User: The target is RsfS, a ribosomal silencing factor from Bacteroidota. What site does my 92-residue minibinder cover?

Target sequence: MKKTKKGIADITQQELTDAIVEAIRIKKGEGITGLDLTHLNTSICNAFVIAHGSSSVQVKAIAESVEDQVRDLHQRKPYHREGFENSHWILLDYGSIIVHVFLKNYRDFYDLEGLWADGHRTDYAS

Starting binder: MIEFEQKVYKGYEPLDAEEVIEAIKSGENVVLEQELRDMEGNVVARLYAVKVGDEYDLAFEYQEEVRDGKKVRTIMAALEMEIRKIFEAAAQ

The two are predicted to dock like this:
Amino acid sequence: MKKTKKGIADITQQELTDAIVEAIRIKKGEGITGLDLTHLNTSICNAFVIAHGSSSVQVKAIAESVEDQVRDLHQRKPYHREGFENSHWILLDYGSIIVHVFLKNYRDFYDLEGLWADGHRTDYAS
Amino acid sequence: MIEFEQKVYKGYEPLDAEEVIEAIKSGENVVLEQELRDMEGNVVARLYAVKVGDEYDLAFEYQEEVRDGKKVRTIMAALEMEIRKIFEAAAQ
């Protein structure tokens, strides 16, 4: 169940997406891809934002930049966070948007874009 | 690619996703099984698909304290969609 945190100002999904993409750019994340899932019969979320780094240190830095930016601009924390321990695949669940930051070879292995090929893709310039 | 590994068990009853997981934990069996593996080849979860008439349900079993529950759900949701397409196409 998705929840809006108490006391947080209204924010659109687009505003949340913009903050996430900018935070990834700040730490030089690559392959920034949005997948719109709203037309699929799924309960997982409305959209993914997927990016990768070239090292686990960078992957962690990208994910932390996302957390910092979303907190600083919109006073939101993720409902759920996973994968910081080894930083091979970090997931940040903001409810409507789930952010995936991968080490490159893990991105290729899991191939979320292929698994979710019915989603509507947007590529963001780095 | 994702591979289906089909197993048929006596005494099977139709279950929803949570009931299939509960059946697995209690030692009961299901019809279809698929493994999810990490980069090191470890099975981190199993997907079980159960057909009920023209419908099907999915269950997911975590192996060994799965720490990445939402990641696994991300993959499972995609697999559920593919399995539903397969059964719907087979029913045509």

Reply: It covers a hydrophobic patch that includes the target's Phe48, Trp89, Leu91, Tyr110, Leu115 and Trp116, bordered by acidic Glu82, Asp93 and Asp118. The binder's second helix makes most of the contacts. Every structure and binding outcome here comes from computation rather than experiment. Each step is compared with the template, meaning the best design so far.

User: Is the Y9G variant worse at binding than the start?

Reply: No, it is predicted to be better, and it becomes the template. Neither tyrosine nor glycine at this binder loop position holds a steady target contact. Elsewhere, binder Asp68 loses its proximity to the like charge of target Glu82, and binder Gly69 loses a backbone hydrogen bond to that residue. Less repulsion may help, but the contacts give no direct explanation.

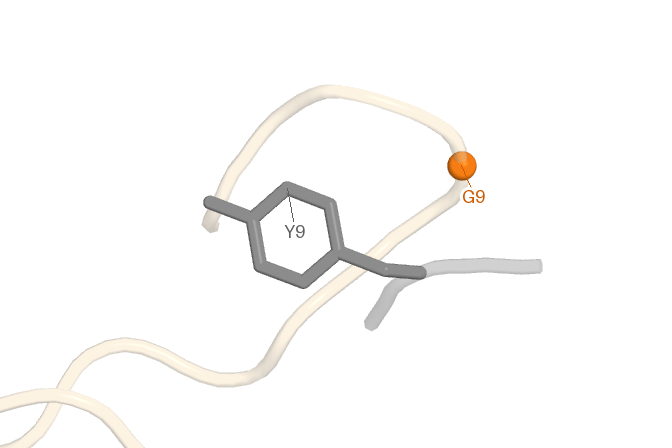
Y9G, with the old binder laid onto the new pose and no target residue near enough to draw; close-ups show old side chains gray, new ones orange and target residues blue. Dashes in these pictures mark polar contacts in a single prediction; the text goes by what most predictions agree on, which may be fewer bonds.

User: How does T74F affect affinity?

Reply: It has no discernible predicted effect, so Thr74 stays. In helix 2, threonine rests against the target's Phe48 and Leu112. Phenylalanine keeps Phe48 and the backbone hydrogen bond to target Trp116, but trades Leu112 for Ile44, Leu91 and Ile98. Binder Lys70 loses its Leu91 contact, while binder Tyr12 reaches target Leu115. The ring seems to redistribute packing without improving it.

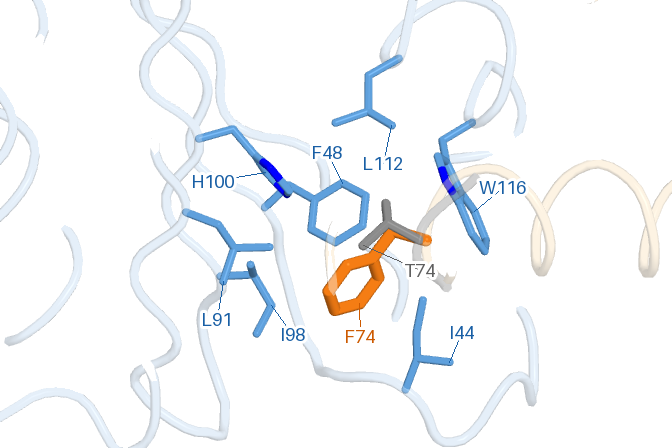
T74F among target Ile44, Phe48, Leu91, Ile98, Leu112 and Trp116.

User: Say whether K70E with A78I raises binding.

Reply: It doesn't; predicted binding falls sharply, and neither swap is kept. Binder Lys70 forms a salt bridge with target Asp93, whereas glutamate puts a like charge there. Binder Ile78 meets the target's Leu115 and Trp116 as alanine does, but with more bulk. Repulsion or crowding could be responsible, and this step cannot separate them.

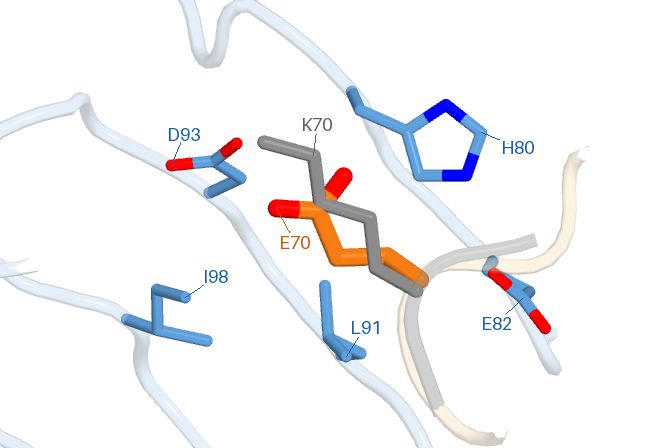
K70E beside target His80, Glu82, Leu91 and Asp93.

User: After A77I and A78L, does binding go down?

Reply: Yes, it goes far down in the prediction, and the template stands. In helix 2, Ala77 lies against the target's Ile44 and Trp116, and Ala78 against its Leu115 and Trp116. The variant cannot be placed reliably, so its contacts are unknown. Larger side chains may keep the helix from seating.

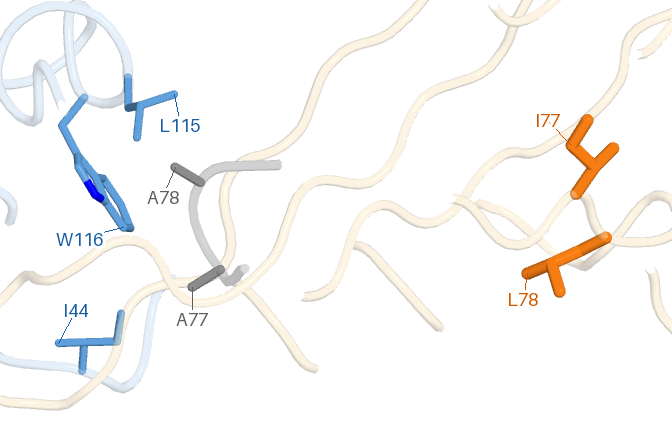
A77I and A78L laid onto the earlier design's pose, with target Ile44, Leu115 and Trp116.

User: Is the variant with A77F and K85T worse than the template?

Reply: Yes, it is predicted to be far worse and is dropped. Again there is no trustworthy pose. Phenylalanine may crowd the target's Ile44 and Trp116, and threonine cannot reproduce binder Lys85's salt bridge with target Asp118. Either could contribute.

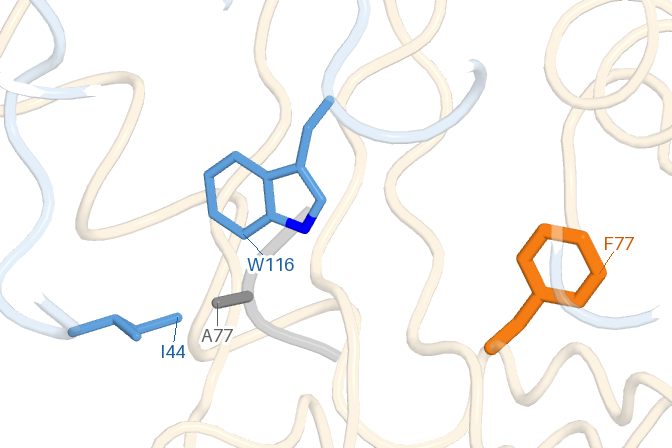
A77F laid onto the earlier design's pose, with target Ile44 and Trp116.

User: Evaluate the effect of A77G on affinity.

Reply: Predicted affinity decreases greatly, so Ala77 stays. The pose is uncertain, but excess bulk cannot explain this loss. Glycine removes the methyl group that touches target Ile44 and Trp116, and it tends to destabilize helices. The position probably needs a side chain, though a small one.

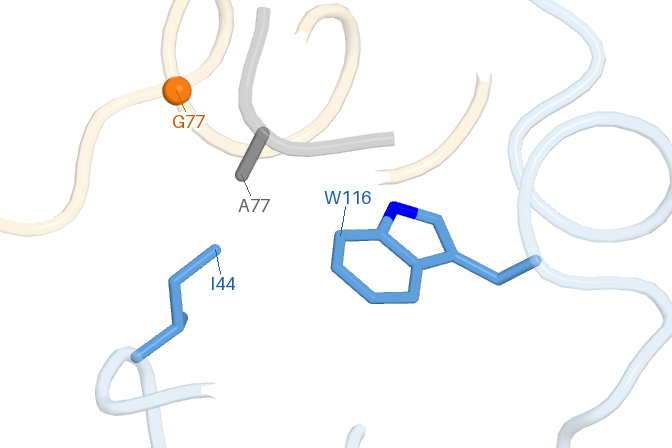
A77G laid onto the earlier design's pose, near target Ile44 and Trp116.

User: Does G69S raise binding?

Reply: It does in the prediction, and Ser69 joins Gly9 in the template. In the loop just before helix 2, glycine only grazes the target's His80 and Glu82. Serine hydrogen-bonds to Glu82, and binder Leu36 gains contact with target Tyr110. A hydroxyl suits a carboxylate partner and may help anchor the start of the helix.

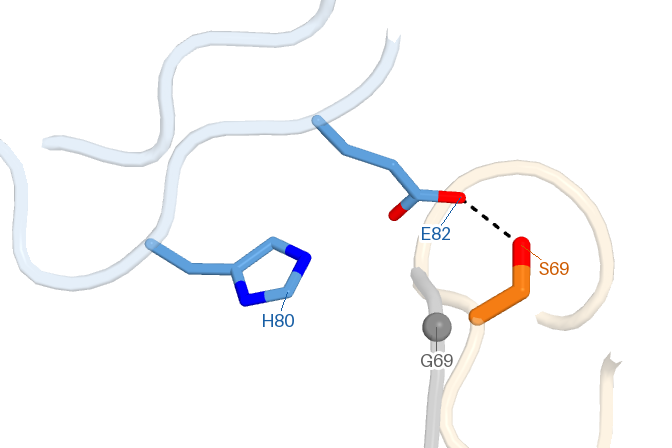
G69S beside target His80 and Glu82.

User: After K70R and A77S, does binding drop?

Reply: No, it is expected to stay level, and the template is unchanged. Binder Arg70 preserves the salt bridge to target Asp93 and adds packing against His80, while binder Thr74 reaches target His100. Binder Ser77 retains alanine's contacts with target Ile44 and Trp116, consistent with a small side chain fitting there.

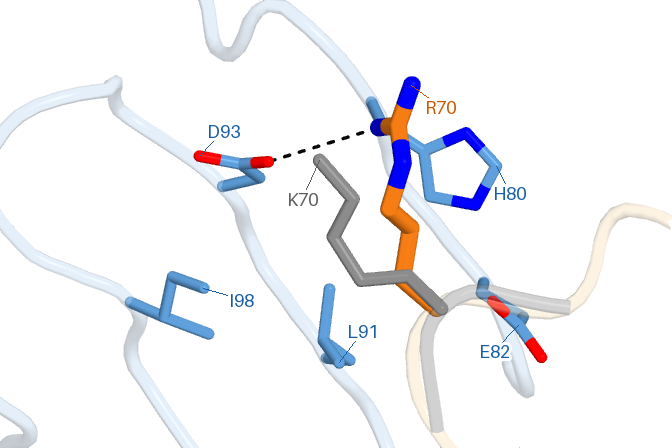
K70R with target His80, Glu82, Leu91 and Asp93.

User: Is the R37W variant a worse binder?

Reply: No, it is predicted to be equivalent and is not adopted. Arg37, on the binder's first strand, only brushes the target's Phe109 and Tyr110, and tryptophan does no more.

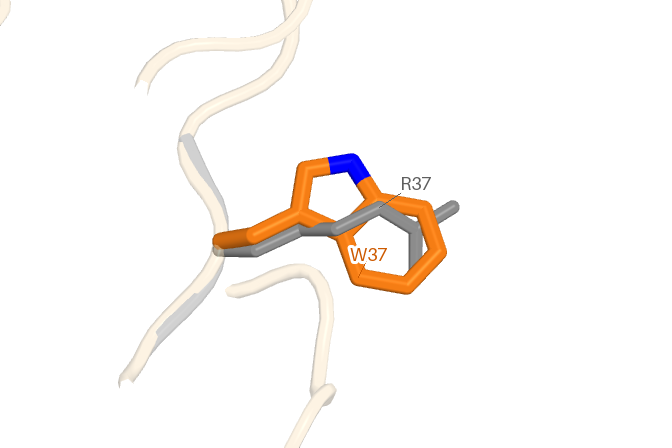
R37W, with no target residue close enough to draw.

User: What does R37Y do to affinity?

Reply: Nothing discernible in the prediction, so Arg37 remains. Tyrosine also just skims those two target rings. This position seems too peripheral for an aromatic side chain to pay off.

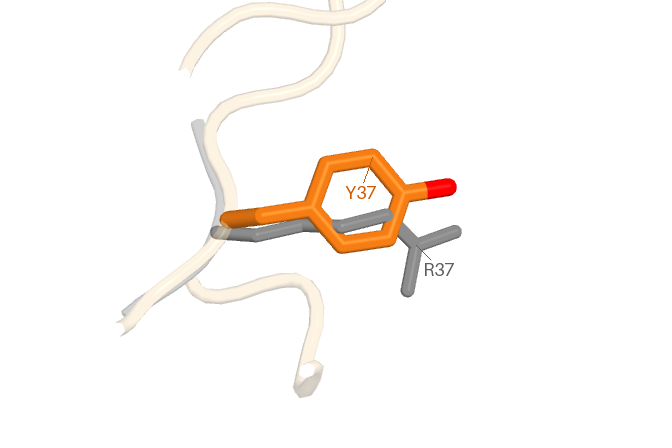
R37Y, with no target residue within drawing range.

User: Say whether K71R with I75E raises binding.

Reply: It doesn't; computed binding is flat, and neither helix 2 swap is kept. Binder Arg71 holds lysine's contacts with the target's Glu82, Trp89 and Leu91 and adds a salt bridge to Glu82. Binder Glu75, like isoleucine, lies against target Trp89, Tyr110 and Leu115. Tyr110 loses binder Leu36 but gains a backbone hydrogen bond from binder Met39. The new bridge might offset the cost of a charge in hydrophobic surroundings, but neither effect is isolated.

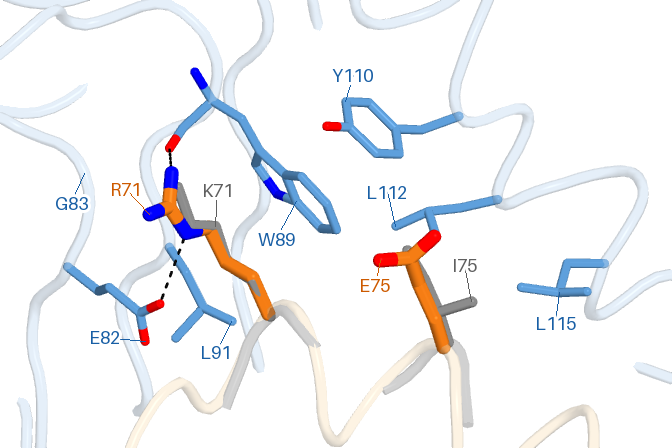
K71R and I75E among target Glu82, Trp89, Leu91, Tyr110 and Leu115.

User: After R73Y, does binding go down?

Reply: Yes, modelled binding goes down, so Arg73 stays in helix 2. Arginine lightly touches target Ile44. Tyrosine makes no lasting target contact, and binder Thr74 meets Ile44 instead. These small shifts do not explain the loss, though removing a positive charge near an acidic site might matter.

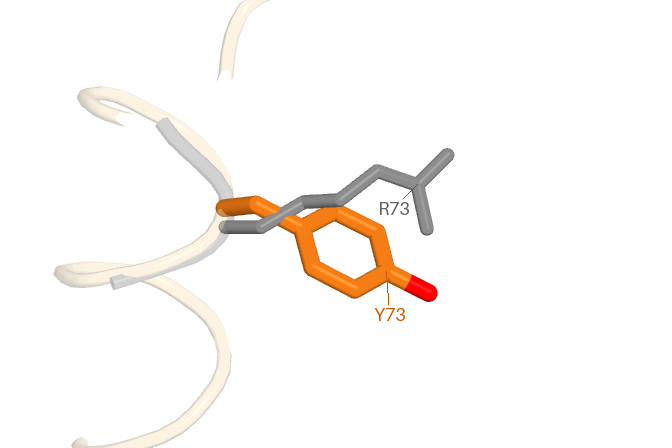
R73Y, with no target residue near enough to show.

User: Is the K71I variant worse than the template?

Reply: No, it is computed to be equivalent, and Lys71 stays. Isoleucine loses lysine's hydrogen bond to the backbone of target Trp89 but still packs against Glu82, Trp89 and Leu91, while binder Thr74 gains target His100. This suggests that lysine's hydrocarbon stretch does much of its work.

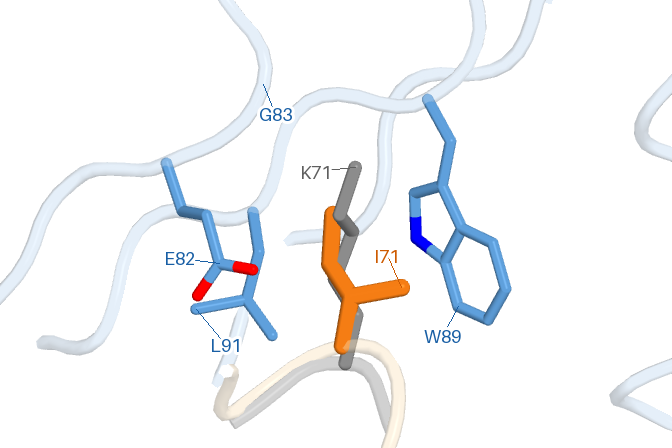
K71I against target Glu82, Gly83, Trp89 and Leu91.

User: Evaluate the effect of M81K on affinity.

Reply: No discernible change is predicted, and the swap is not kept. Further along helix 2, both methionine and lysine lie against the target's Leu40 and Trp116. Lysine adds a salt bridge to target Asp118, perhaps worth little because both charges must give up favorable contacts with water.

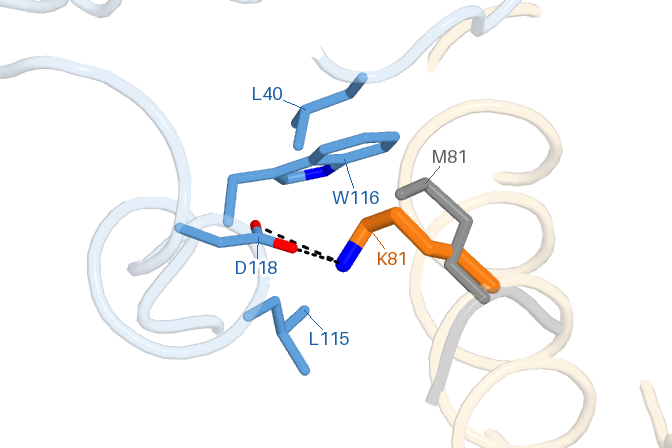
M81K near target Leu40, Trp116 and Asp118.

User: Do S69H and K71W together raise binding?

Reply: They don't; modelled binding is flat, so the template holds. Binder His69 replaces serine's hydrogen bond to target Glu82 with packing. Binder Trp71 keeps target Trp89, reaches Tyr110 and makes a backbone hydrogen bond to Glu82, but gives up packing against Glu82 and Leu91 and the bond to Trp89's backbone. Tyr110 again trades binder Leu36 for binder Met39. Gains and losses may cancel.

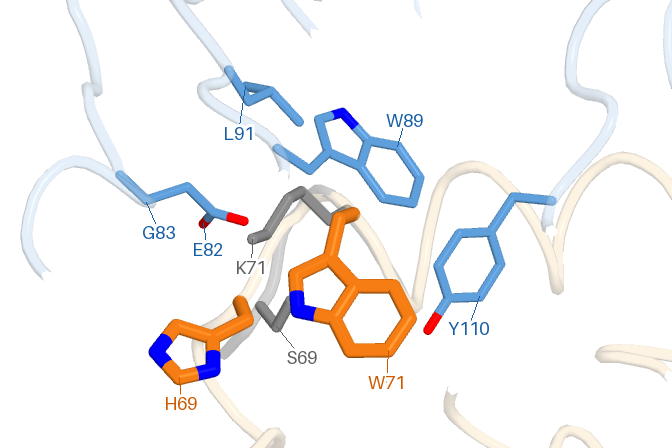
S69H and K71W with target Glu82, Trp89, Leu91 and Tyr110.

User: After G27S and K71I, does binding fall?

Reply: Yes, it is predicted to fall, and both are set aside. Binder Ile71 still packs against target Glu82, Trp89 and Leu91, and binder loop position 27 has no steady target contact either way. Since K71I alone is neutral, G27S or the combination is implicated, perhaps through loop strain. The contacts leave this unexplained: binder Leu36 loses target Tyr110, but that also happens in neutral variants.

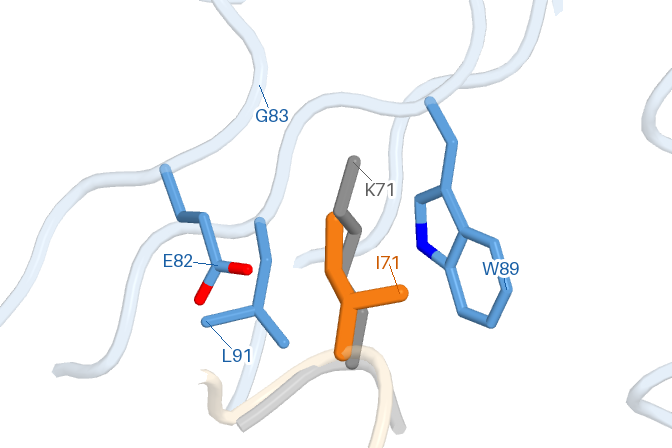
K71I beside target Glu82, Gly83, Trp89 and Leu91.

User: Is the G9M variant worse at binding?

Reply: No, it is predicted to be equivalent, so Gly9 remains. Glycine grazes target Phe109, and methionine also grazes Asp108. Binder Lys10 gains a salt bridge to target Asp111 and binder Gly11 a backbone hydrogen bond with Phe109, while binder Thr74 loses its bond to target Trp116. Gains at the edge may be offset at the center.

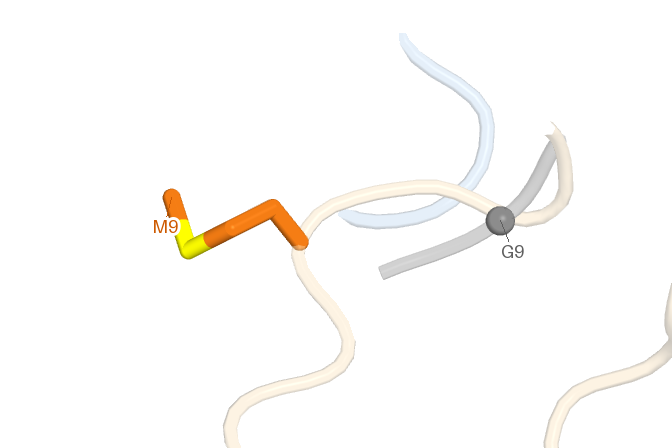
G9M, with the old binder laid onto the new pose and no target residue close enough to draw.

User: How do L36M and M81Y affect affinity?

Reply: Predicted affinity increases, and both enter the template. On the binder's first strand, Met36 touches target Tyr110 as leucine does. Binder Tyr81 keeps methionine's contacts with target Leu40 and Trp116, and adds packing and a hydrogen bond with Asp118. A ring tipped with a hydroxyl plausibly suits this boundary between hydrophobic and acidic surface, but neither swap can be credited alone.

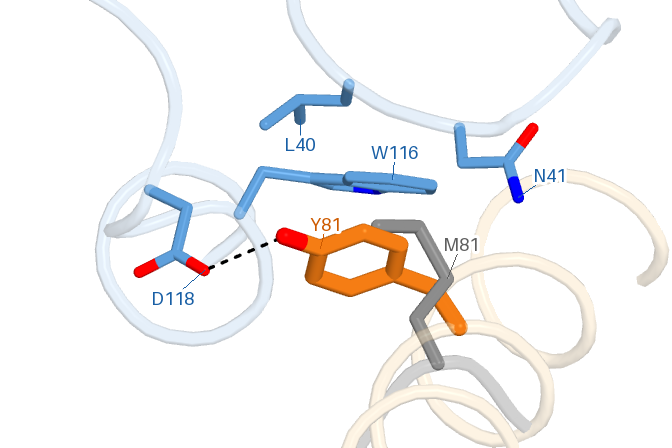
M81Y among target Leu40, Asn41, Trp116 and Asp118.

User: Say whether K70E alone raises binding.

Reply: It doesn't; predicted binding is flat, and Lys70 stays. Glutamate replaces the salt bridge to target Asp93 with a like-charge approach, yet keeps the packing against target His80 and Leu91 and the backbone hydrogen bond to Glu82. The bridge looks dispensable. That points to A78I in the earlier large loss with K70E, although the template has since changed.

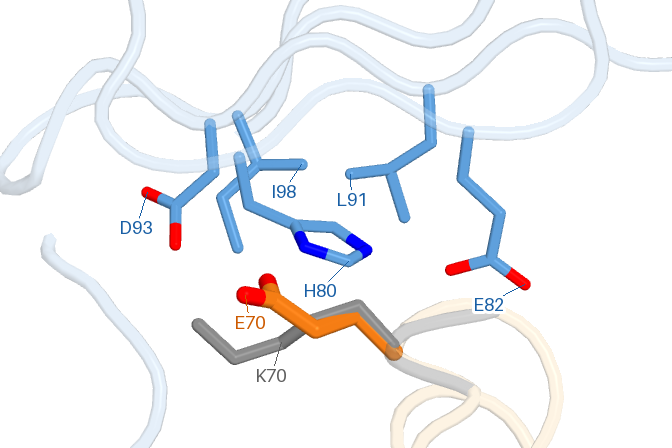
K70E near target His80, Glu82, Leu91 and Asp93.

User: Which design is best overall?

Reply: The one carrying Y9G, L36M, G69S and M81Y. It is predicted to bind far better than the start, with a confidently modelled interface.

Final binder: MIEFEQKVGKGYEPLDAEEVIEAIKSGENVVLEQEMRDMEGNVVARLYAVKVGDEYDLAFEYQEEVRDSKKVRTIMAALEYEIRKIFEAAAQ

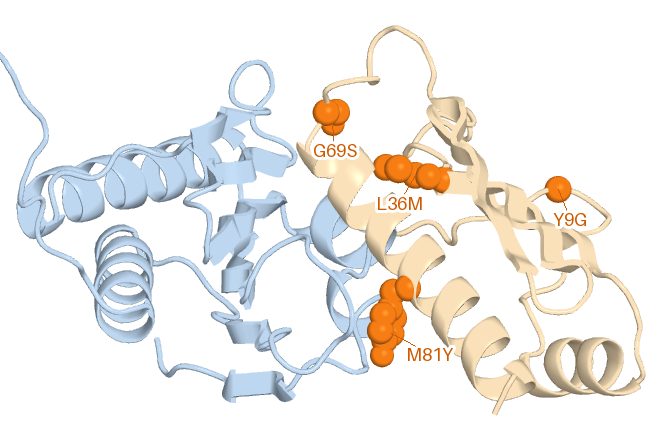
The whole final complex, with the target pale blue, the binder pale orange and side chains that differ from the start as orange spheres.

User: What does this target want from a binder?

Reply: The predictions favor a helix seated closely on the hydrophobic patch. Binder Thr74 covers target Phe48 and Leu112, binder Ile75 covers target Trp89, Tyr110 and Leu115, and small residues at binder positions 77 and 78 lie against target Trp116. Positions 70 and 71 appear to need side chains that pack well more than a particular charge.

Around that core, they favor serine at binder position 69 for target Glu82, and tyrosine at 81 for target Trp116 and Asp118, together with methionine at 36. Binder Lys85 supplies a salt bridge to Asp118, though its separate worth is untested. At position 9, glycine beats tyrosine and methionine matches glycine.

They disfavor glycine at 77, tyrosine at 73, G27S paired with K71I and, judging from paired swaps, bulk at 77 or 78. Aromatics at 37 or 74 bring no predicted gain, and neither do the variants with extra salt bridges.